Designing a minibinder against FlgN

How can a small protein grip a mostly helical surface where oily leucines and isoleucines lie among charged and polar side chains? It has to cover the oily groups without stranding the polar ones away from water. Here the surface belongs to the flagella synthesis protein FlgN from Neptunomonas. All structures and binding effects below are computed predictions, and none is a laboratory measurement.

Target sequence: MTDFSSTLASVDALALEGITLLSGLEKLLDQELVALKAREIETIQIINTEKQTILRQFDQNNQTRAELLIAAGLPVSKEGLSSLLSQNQNQTLAQQFKAHWSDLEAVLKTTMDANLRNEQIIMRSSQSLDKLLTALRGQKPSNSLYTSKGAKGNYTGQSHIGKA

Starting binder, 89 residues: ERRSRRSSDMIFFLFDAFFIALLVSMKLAAKLIKEAYPKYKEIPRKLRRLMESGDDEEDEEKAEEIMELFREFFGPEEFAKIFEDLKKQ

In silico complex, binder last:
């Protein structure tokens, strides 16, 4: 049965769920920002696991929307949504969906921005950690002092950390 | 390459692109955690030992470099807390 109003109602419910999922993810990203700045390693790990759960739910939400459009004989695209709206007889539902879809687009944008913000901090933190670990291990082996010069002399002092 | 095109049809592409971007960000965070977590307590102890064993200008410069890198990664508040705890041991 090709009841476009029933299909649109299901797609609208998915939009509302998407808004909830992405709003929750944005809150997790804000909490992650705080934990990243504080270097709360265990907290970052917990948040990363929670993000993974929401990501799986958001992916399923997207797959279900595509399946509903395909089952209605519509392309998985803006044109498919526009066709669904034009063929649906329930204009109150159409107006509700348009508003919810706009909200979904807005929260997607803000959540994408929050993720990029955090990713930049993660990358800088990783670079900072790499520099620290390199400095603690000293120079790469090419600075090794296995010369047979006289007294085992000056050694290891050629290490750039701790010429002891 | 990220698929961050801007067009009237981009919302469906943005769903997939964001899924990939978020997955990448989560893997980077997991890598940071894996590399940082076992070193969290070991690094301050090694830094303290380096600072106490230095006895020339080159050692002081390296200790200052490592201190700054440690402060950059852990932050000034966490650095001060960890360093004070190490003095008590």
């Amino acid at each position: 049965m090709t009841d476009f109003s029933s299909t649109l109602a299901s797609v609208d419910a998915l939009a509302l769920e998407g808004i909830t999922l992405l709003s929750g993810l944005e809150k997790l990203l804000d909490q992650e920002l705080v934990a990243l700045k504080a270097r709360e390693i265990e907290t970052i790990q917990i948040i990363n696991t929670e993000k993974q759960t929401i990501l799986r739910q958001f992916d399923q939400n997207n797959q279900t929307r595509a399946e509903l459009l395909i089952a209605a004989g519509l392309p998985v695209s803006k044109e498919g949504l526009s066709s669904l709206l034009s063929q649906n007889q329930n204009q109150t539902l159409a107006q509700q969906f348009k508003a919810h879809w706009s909200d979904l687009e807005a929260v997607l944008k803000t959540t994408m921005d929050a993720n990029l913000r955090n990713e930049q901090i993660i990358m800088r933190s990783s670079q900072s950690l790499d520099k620290l670990l390199t400095a603690l291990r000293g120079q790469k082996p090419s600075n090794s002092l296995y010369t047979s010069k006289g007294a085992k002399g000056n050694y290891t002092g050629q290490s750039h950390i701790g010429k002891a | 390459e990220r698929r961050s095109r801007r067009s009237s049809d981009m919302i469906f592409f943005l769903f997939d692109a964001f899924f990939i971007a978020l997955l990448v960000s989560m893997k980077l965070a997991a890598k940071l955690i894996k590399e940082a977590y076992p070193k969290y307590k070991e690094i301050p102890r090694k830094l303290r030992r380096l600072m106490e064993s230095g006895d020339d200008e080159e050692d002081e410069e390296k200790a200052e470099e490592i201190m700054e890198l440690f402060r950059e990664f852990f932050g000034p508040e966490e650095f001060a807390k960890i360093f004070e705890d190490l003095k008590k041991q």

Every mutation is in the binder. Each variant is compared with the parent sequence, the best design up to that point.

Problem 1. Binder L22, in the first helix, rests against target L25 and L55. Assume L22R is introduced. Is binding predicted to drop? Solution. Yes, it is predicted to drop sharply. The model finds no reliable way to place the complex. Arginine probably pays heavily for bringing a charge between two leucines.

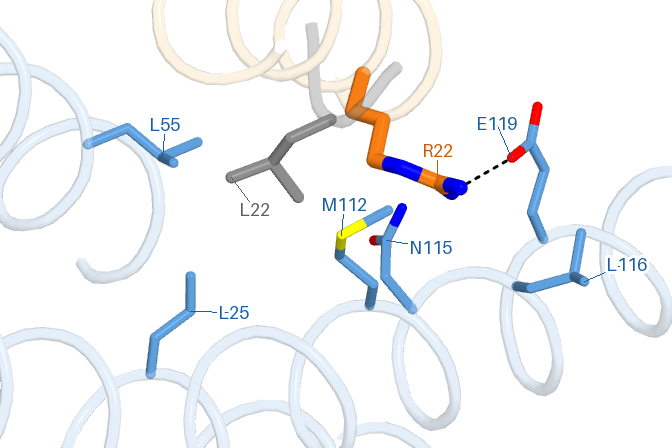
L22R near target L25 and L55, with the old side chain gray, the new one orange and target residues blue. Each close-up shows one of several predicted models, with close polar atoms joined by dashes; the description keeps to bonds found in a majority of the models.

Problem 2. Binder I11, early in the first helix, touches target W101, E105 and L108. Does I11L weaken or strengthen the predicted association? Solution. It does neither. Leucine keeps target W101 and E105 but loses L108, suggesting that either oily isomer serves here. The parent sequence stays.

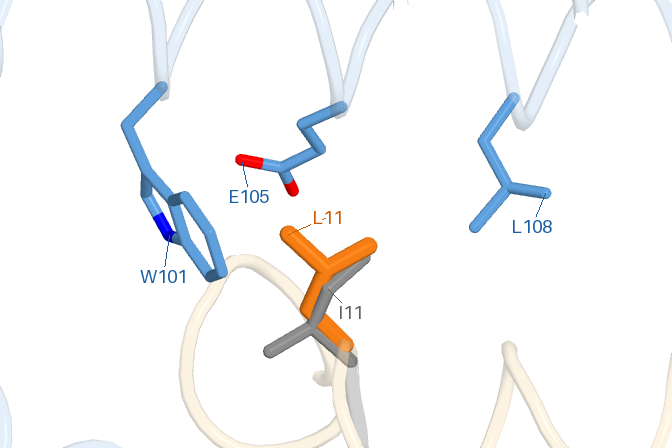
I11L beside target W101, E105 and L108.

Problem 3. Binder L28, midway along the first helix, lies against target E119. What is the likely effect of L28P? Solution. Likely a loss in binding, with no dependable arrangement of the complex. Proline lacks the backbone NH needed for helical hydrogen bonding, so it may kink the main binding helix.

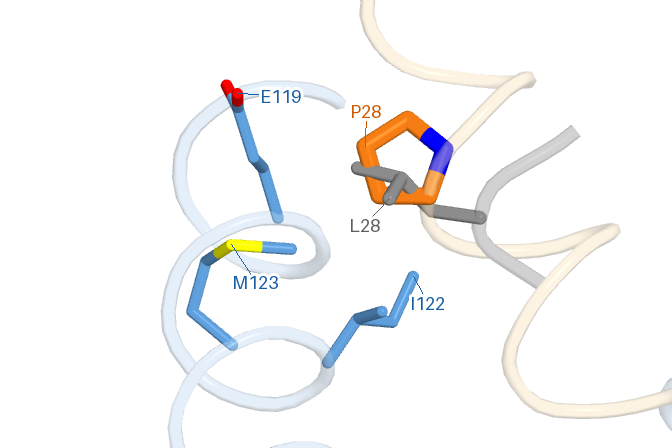
L28P near target E119, I122 and M123.

Problem 4. Binder E58, in the second helix, has no lasting target contact. Is E58D an upgrade? Solution. No, it is a predicted downgrade, and the binder's placement becomes uncertain. The contacts offer no explanation, though aspartate generally suits helices less well than glutamate.

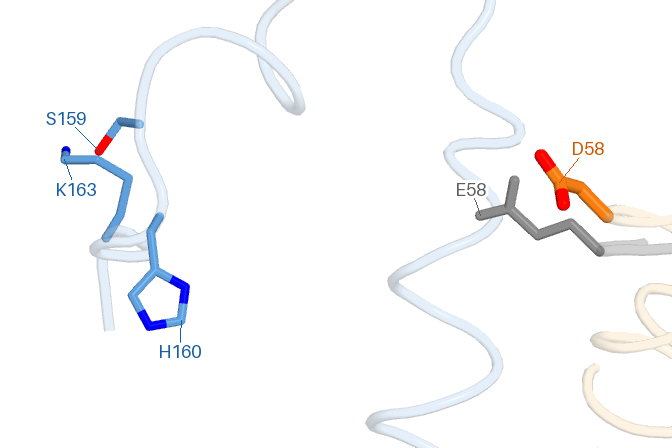
E58D with target S159, H160 and K163.

Problem 5. Binder K39, late in the first helix, touches target L133. Does K39L render the binder less effective? Solution. No, it is predicted to bind far more effectively. Leucine meets both target L132 and L133. Binder L32, A36 and E42 gain contacts with target L129, I41 and L136 respectively, although binder F70 leaves target L132. An uncharged side chain of moderate size apparently suits this leucine cluster. K39L joins the parent sequence.

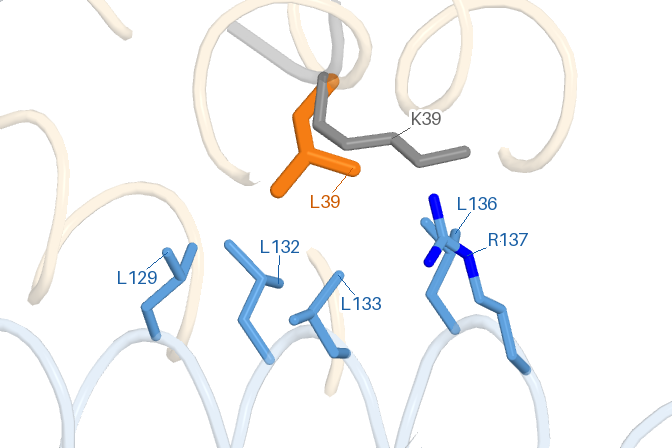
K39L among target L129, L132, L133 and L136.

Problem 6. Binder A36, in the first helix, sits against target I41 and L129. True or false: the A36N variant binds less tightly than the parent sequence. Solution. True, it is predicted to bind much less tightly. Asparagine keeps only target I41. Binder L39 also loses target L132, and binder S25 loses its hydrogen bond to target E119. A larger, polar amide probably fits badly in this snug, oily spot.

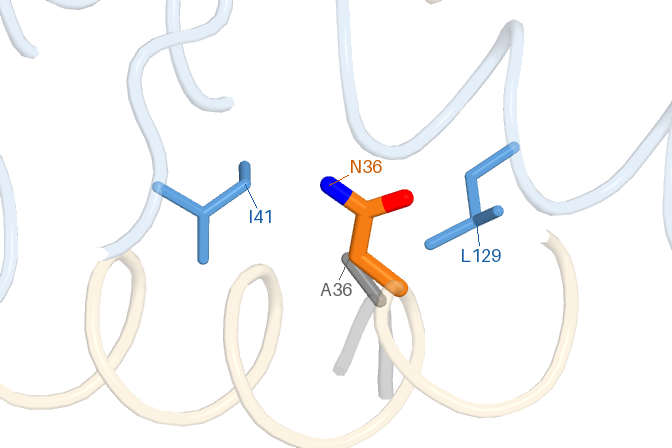
A36N beside target I41 and L129.

Problem 7. Binder L69, in the second helix, contacts target K131 and L132. Assume L69W is introduced. Is binding predicted to drop? Solution. Yes, it is predicted to drop. Tryptophan touches the same pair, but binder K62 loses a hydrogen bond to the backbone of target A135. The bulky ring may nudge the second helix out of position.

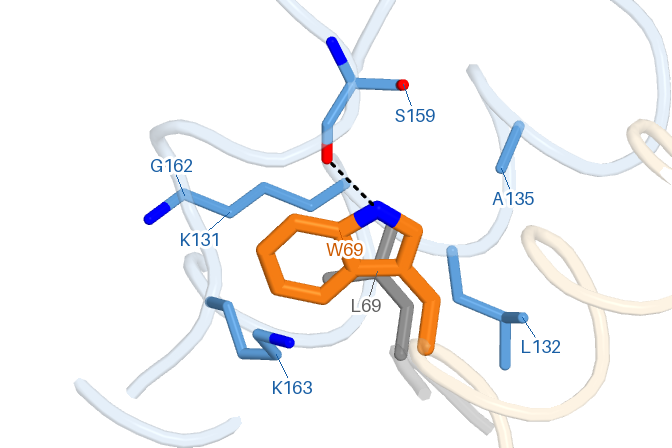
L69W near target K131, L132 and A135.

Problem 8. Binder Y37, in the first helix, leans on target I41 and E42. Does Y37F weaken or strengthen the predicted association? Solution. Neither, to any real degree. Phenylalanine keeps both contacts and adds target Q45, so the hydroxyl seems dispensable. The parent sequence retains tyrosine.

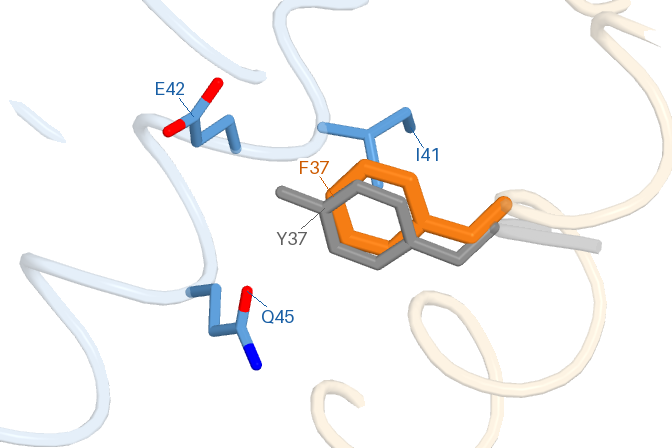
Y37F beside target I41, E42 and Q45.

Problem 9. Binder L22 still lies against target L25 and L55. What is the likely effect of L22Y? Solution. Likely a loss in binding. Tyrosine keeps both leucines and reaches target N115, while target R65 trades binder F15 for F12. Taken with L22R, this suggests that the site prefers a compact, wholly nonpolar side chain.

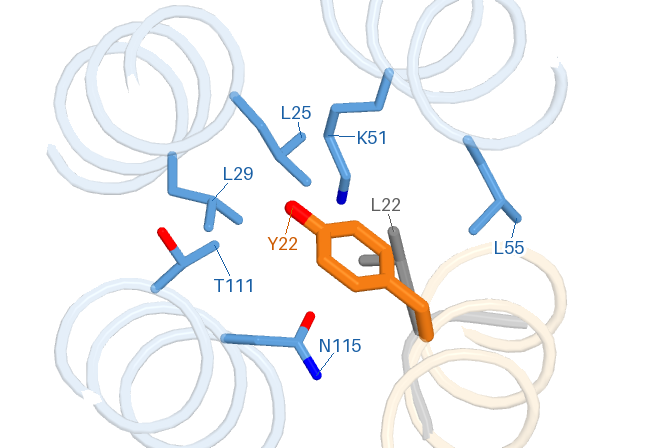
L22Y among target L25, L55 and N115.

Problem 10. Binder L14, early in the first helix, touches target M112. Is L14I an upgrade? Solution. No, it is more of a sidegrade in the prediction, and is not kept. Isoleucine only grazes target L108. Binder L22 gains a contact while F12, F15 and F18 each lose one, apparently at little net cost.

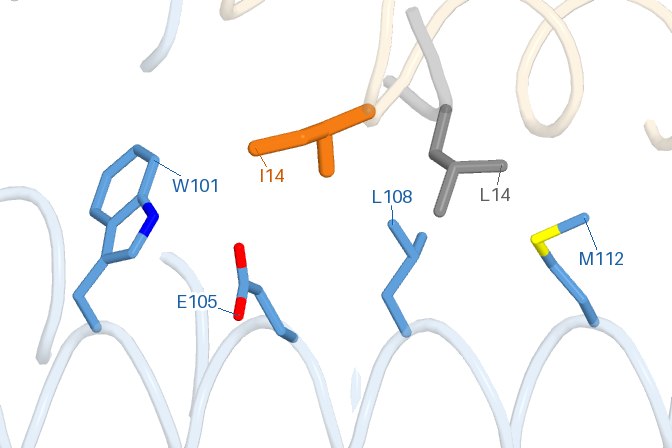
L14I near target L108 and M112.

Problem 11. Binder L39 rests on target L132 and L133. Does L39Y render the binder less effective? Solution. Yes, it is predicted to bind far less effectively. Tyrosine holds target L133 but loses L132, and new contacts elsewhere, including binder L50 and K62 with target Q139, do not compensate. Like lysine, it misses a leucine that L39 reaches, so shape probably matters alongside oiliness.

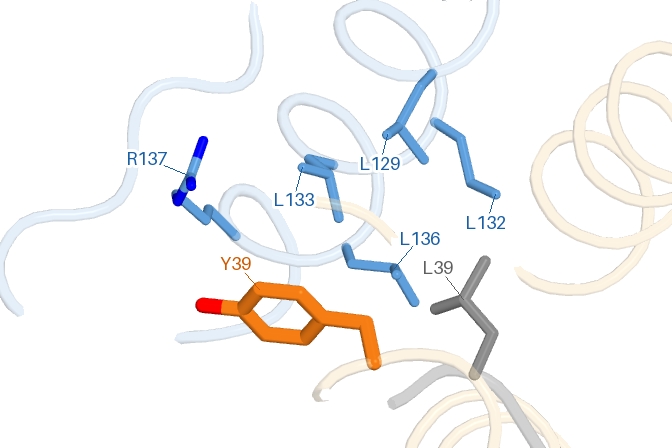
L39Y among target L129, L132, L133 and L136.

Problem 12. Binder S25, in the first helix, hydrogen-bonds to target N115 and E119. True or false: the S25L variant binds less tightly than the parent sequence. Solution. True, predicted binding is weaker. Leucine touches target N115, N118, E119 and I122, but its side chain cannot make either hydrogen bond. Covering these polar groups without partnering them is the probable cost.

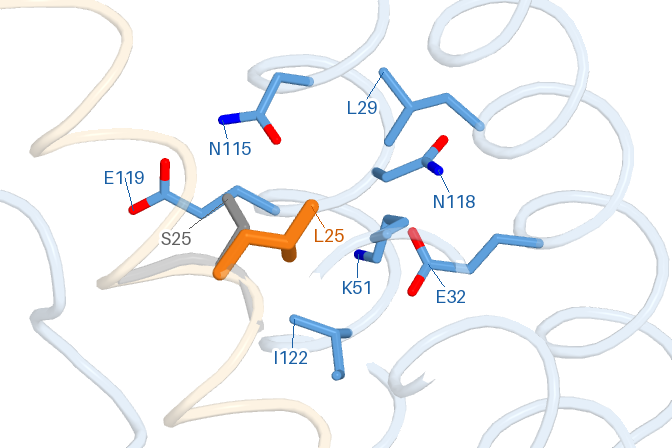
S25L beside target N115, N118, E119 and I122.

Problem 13. Binder F73, in the second helix, contacts target S125, S128 and L129 and makes a backbone hydrogen bond with target R39. Assume F73E is introduced. Is binding predicted to drop? Solution. Yes, predicted binding falls. Glutamate preserves these contacts and adds a hydrogen bond to target S125, but binder L32, E42 and K62 each lose an interaction. A carboxylate probably covers this patch less well than a broad ring.

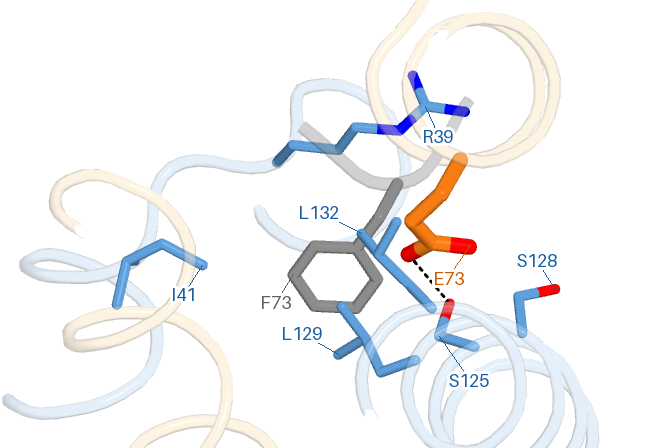
F73E near target R39, S125, S128 and L129.

Problem 14. Binder S7, in the loop before the first helix, has no persistent target contact. Does S7P weaken or strengthen the predicted association? Solution. It does neither, and the parent sequence stays. Proline makes no stable contact either, and this loop presumably tolerates its rigid backbone.

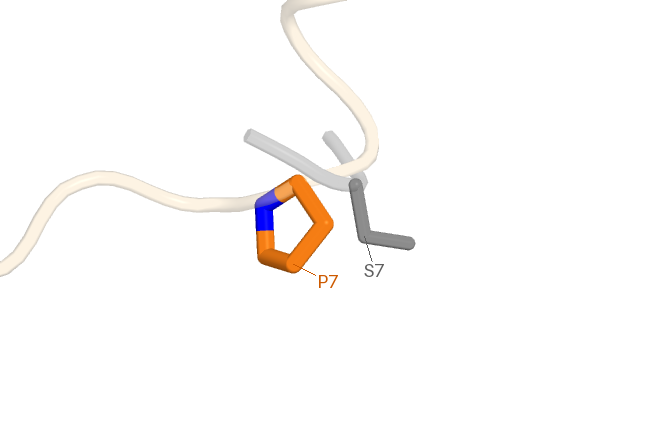
S7P, with no target residue close enough to draw.

Problem 15. Binder F73 still sits against target S125, S128 and L129, its backbone bonded to target R39. What is the likely effect of F73I? Solution. Likely a large loss in binding. Isoleucine keeps target S128 and L129 and gains L132, but loses S125 and the R39 bond. Since glutamate retains both and fares less badly, reach and shape may count for more here than oiliness alone.

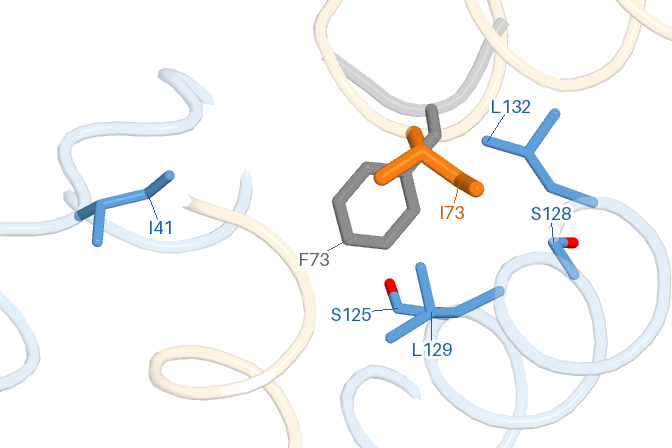
F73I among target S125, S128, L129 and L132.

Problem 16. Binder K46, in the first helix, touches target L136. Is K46I an upgrade? Solution. Yes, it is a predicted upgrade. Isoleucine touches the same leucine, while binder E42 leaves it and binder K62 loses its bond to the backbone of target A135. No added contact explains the gain, but a nonpolar side chain is plausibly a better neighbor for leucine. K46I is carried forward.

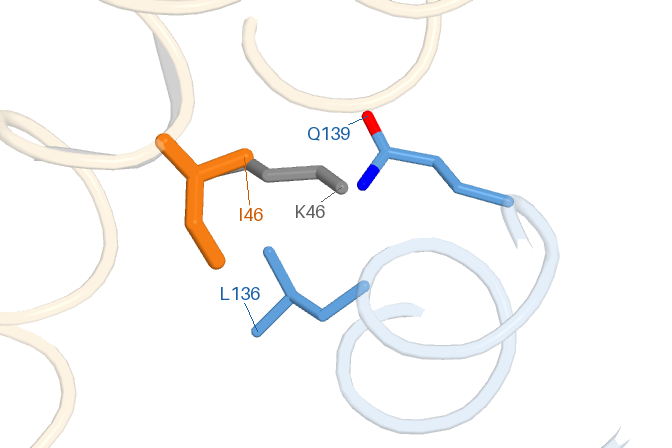
K46I beside target L136 and Q139.

Problem 17. Binder L14 touches target M112 in a parent sequence that now carries K39L and K46I. Does L14I render this binder less effective? Solution. No, it is predicted to be about equally effective. Isoleucine trades target M112 for L108, again suggesting a position that accepts either isomer. Leucine stays.

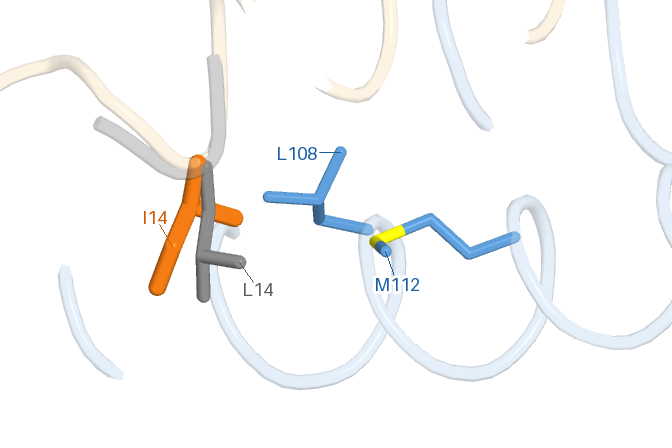
L14I with target L108 and M112.

The best design overall carries K39L and K46I. It has a confidently modelled interface and is predicted to bind far better than the starting binder.

Final sequence: ERRSRRSSDMIFFLFDAFFIALLVSMKLAAKLIKEAYPLYKEIPRILRRLMESGDDEEDEEKAEEIMELFREFFGPEEFAKIFEDLKKQ

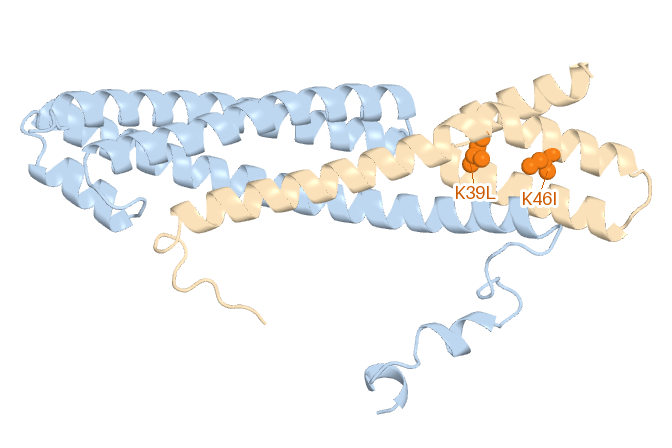
The final complex, with the target pale blue, the binder pale orange and the mutated side chains as orange spheres.

What does this target want? The predictions favor a long, unbroken helix with an oily face, supported by a second helix. Binder F12, F15, F18 and F19 make extensive contacts with a surface that includes target L55, F58, W101 and L108, although no variant tests them. Both predicted gains come from replacing lysines beside target L132, L133 and L136, with leucine at binder position 39 and isoleucine at 46.

Elsewhere on the binder, the predictions favor leucine at 22 and 69, a small alanine at 36, phenylalanine at 73, and a hydrogen-bonding serine at 25 facing target N115 and E119. Positions 7, 11, 14 and 37 tolerate the changes tried. The predictions argue against charge at 22, 39, 46 or 73, large rings at 22, 39 or 69, an amide at 36, leucine at 25, isoleucine at 73, aspartate at 58, and proline within the binding helix.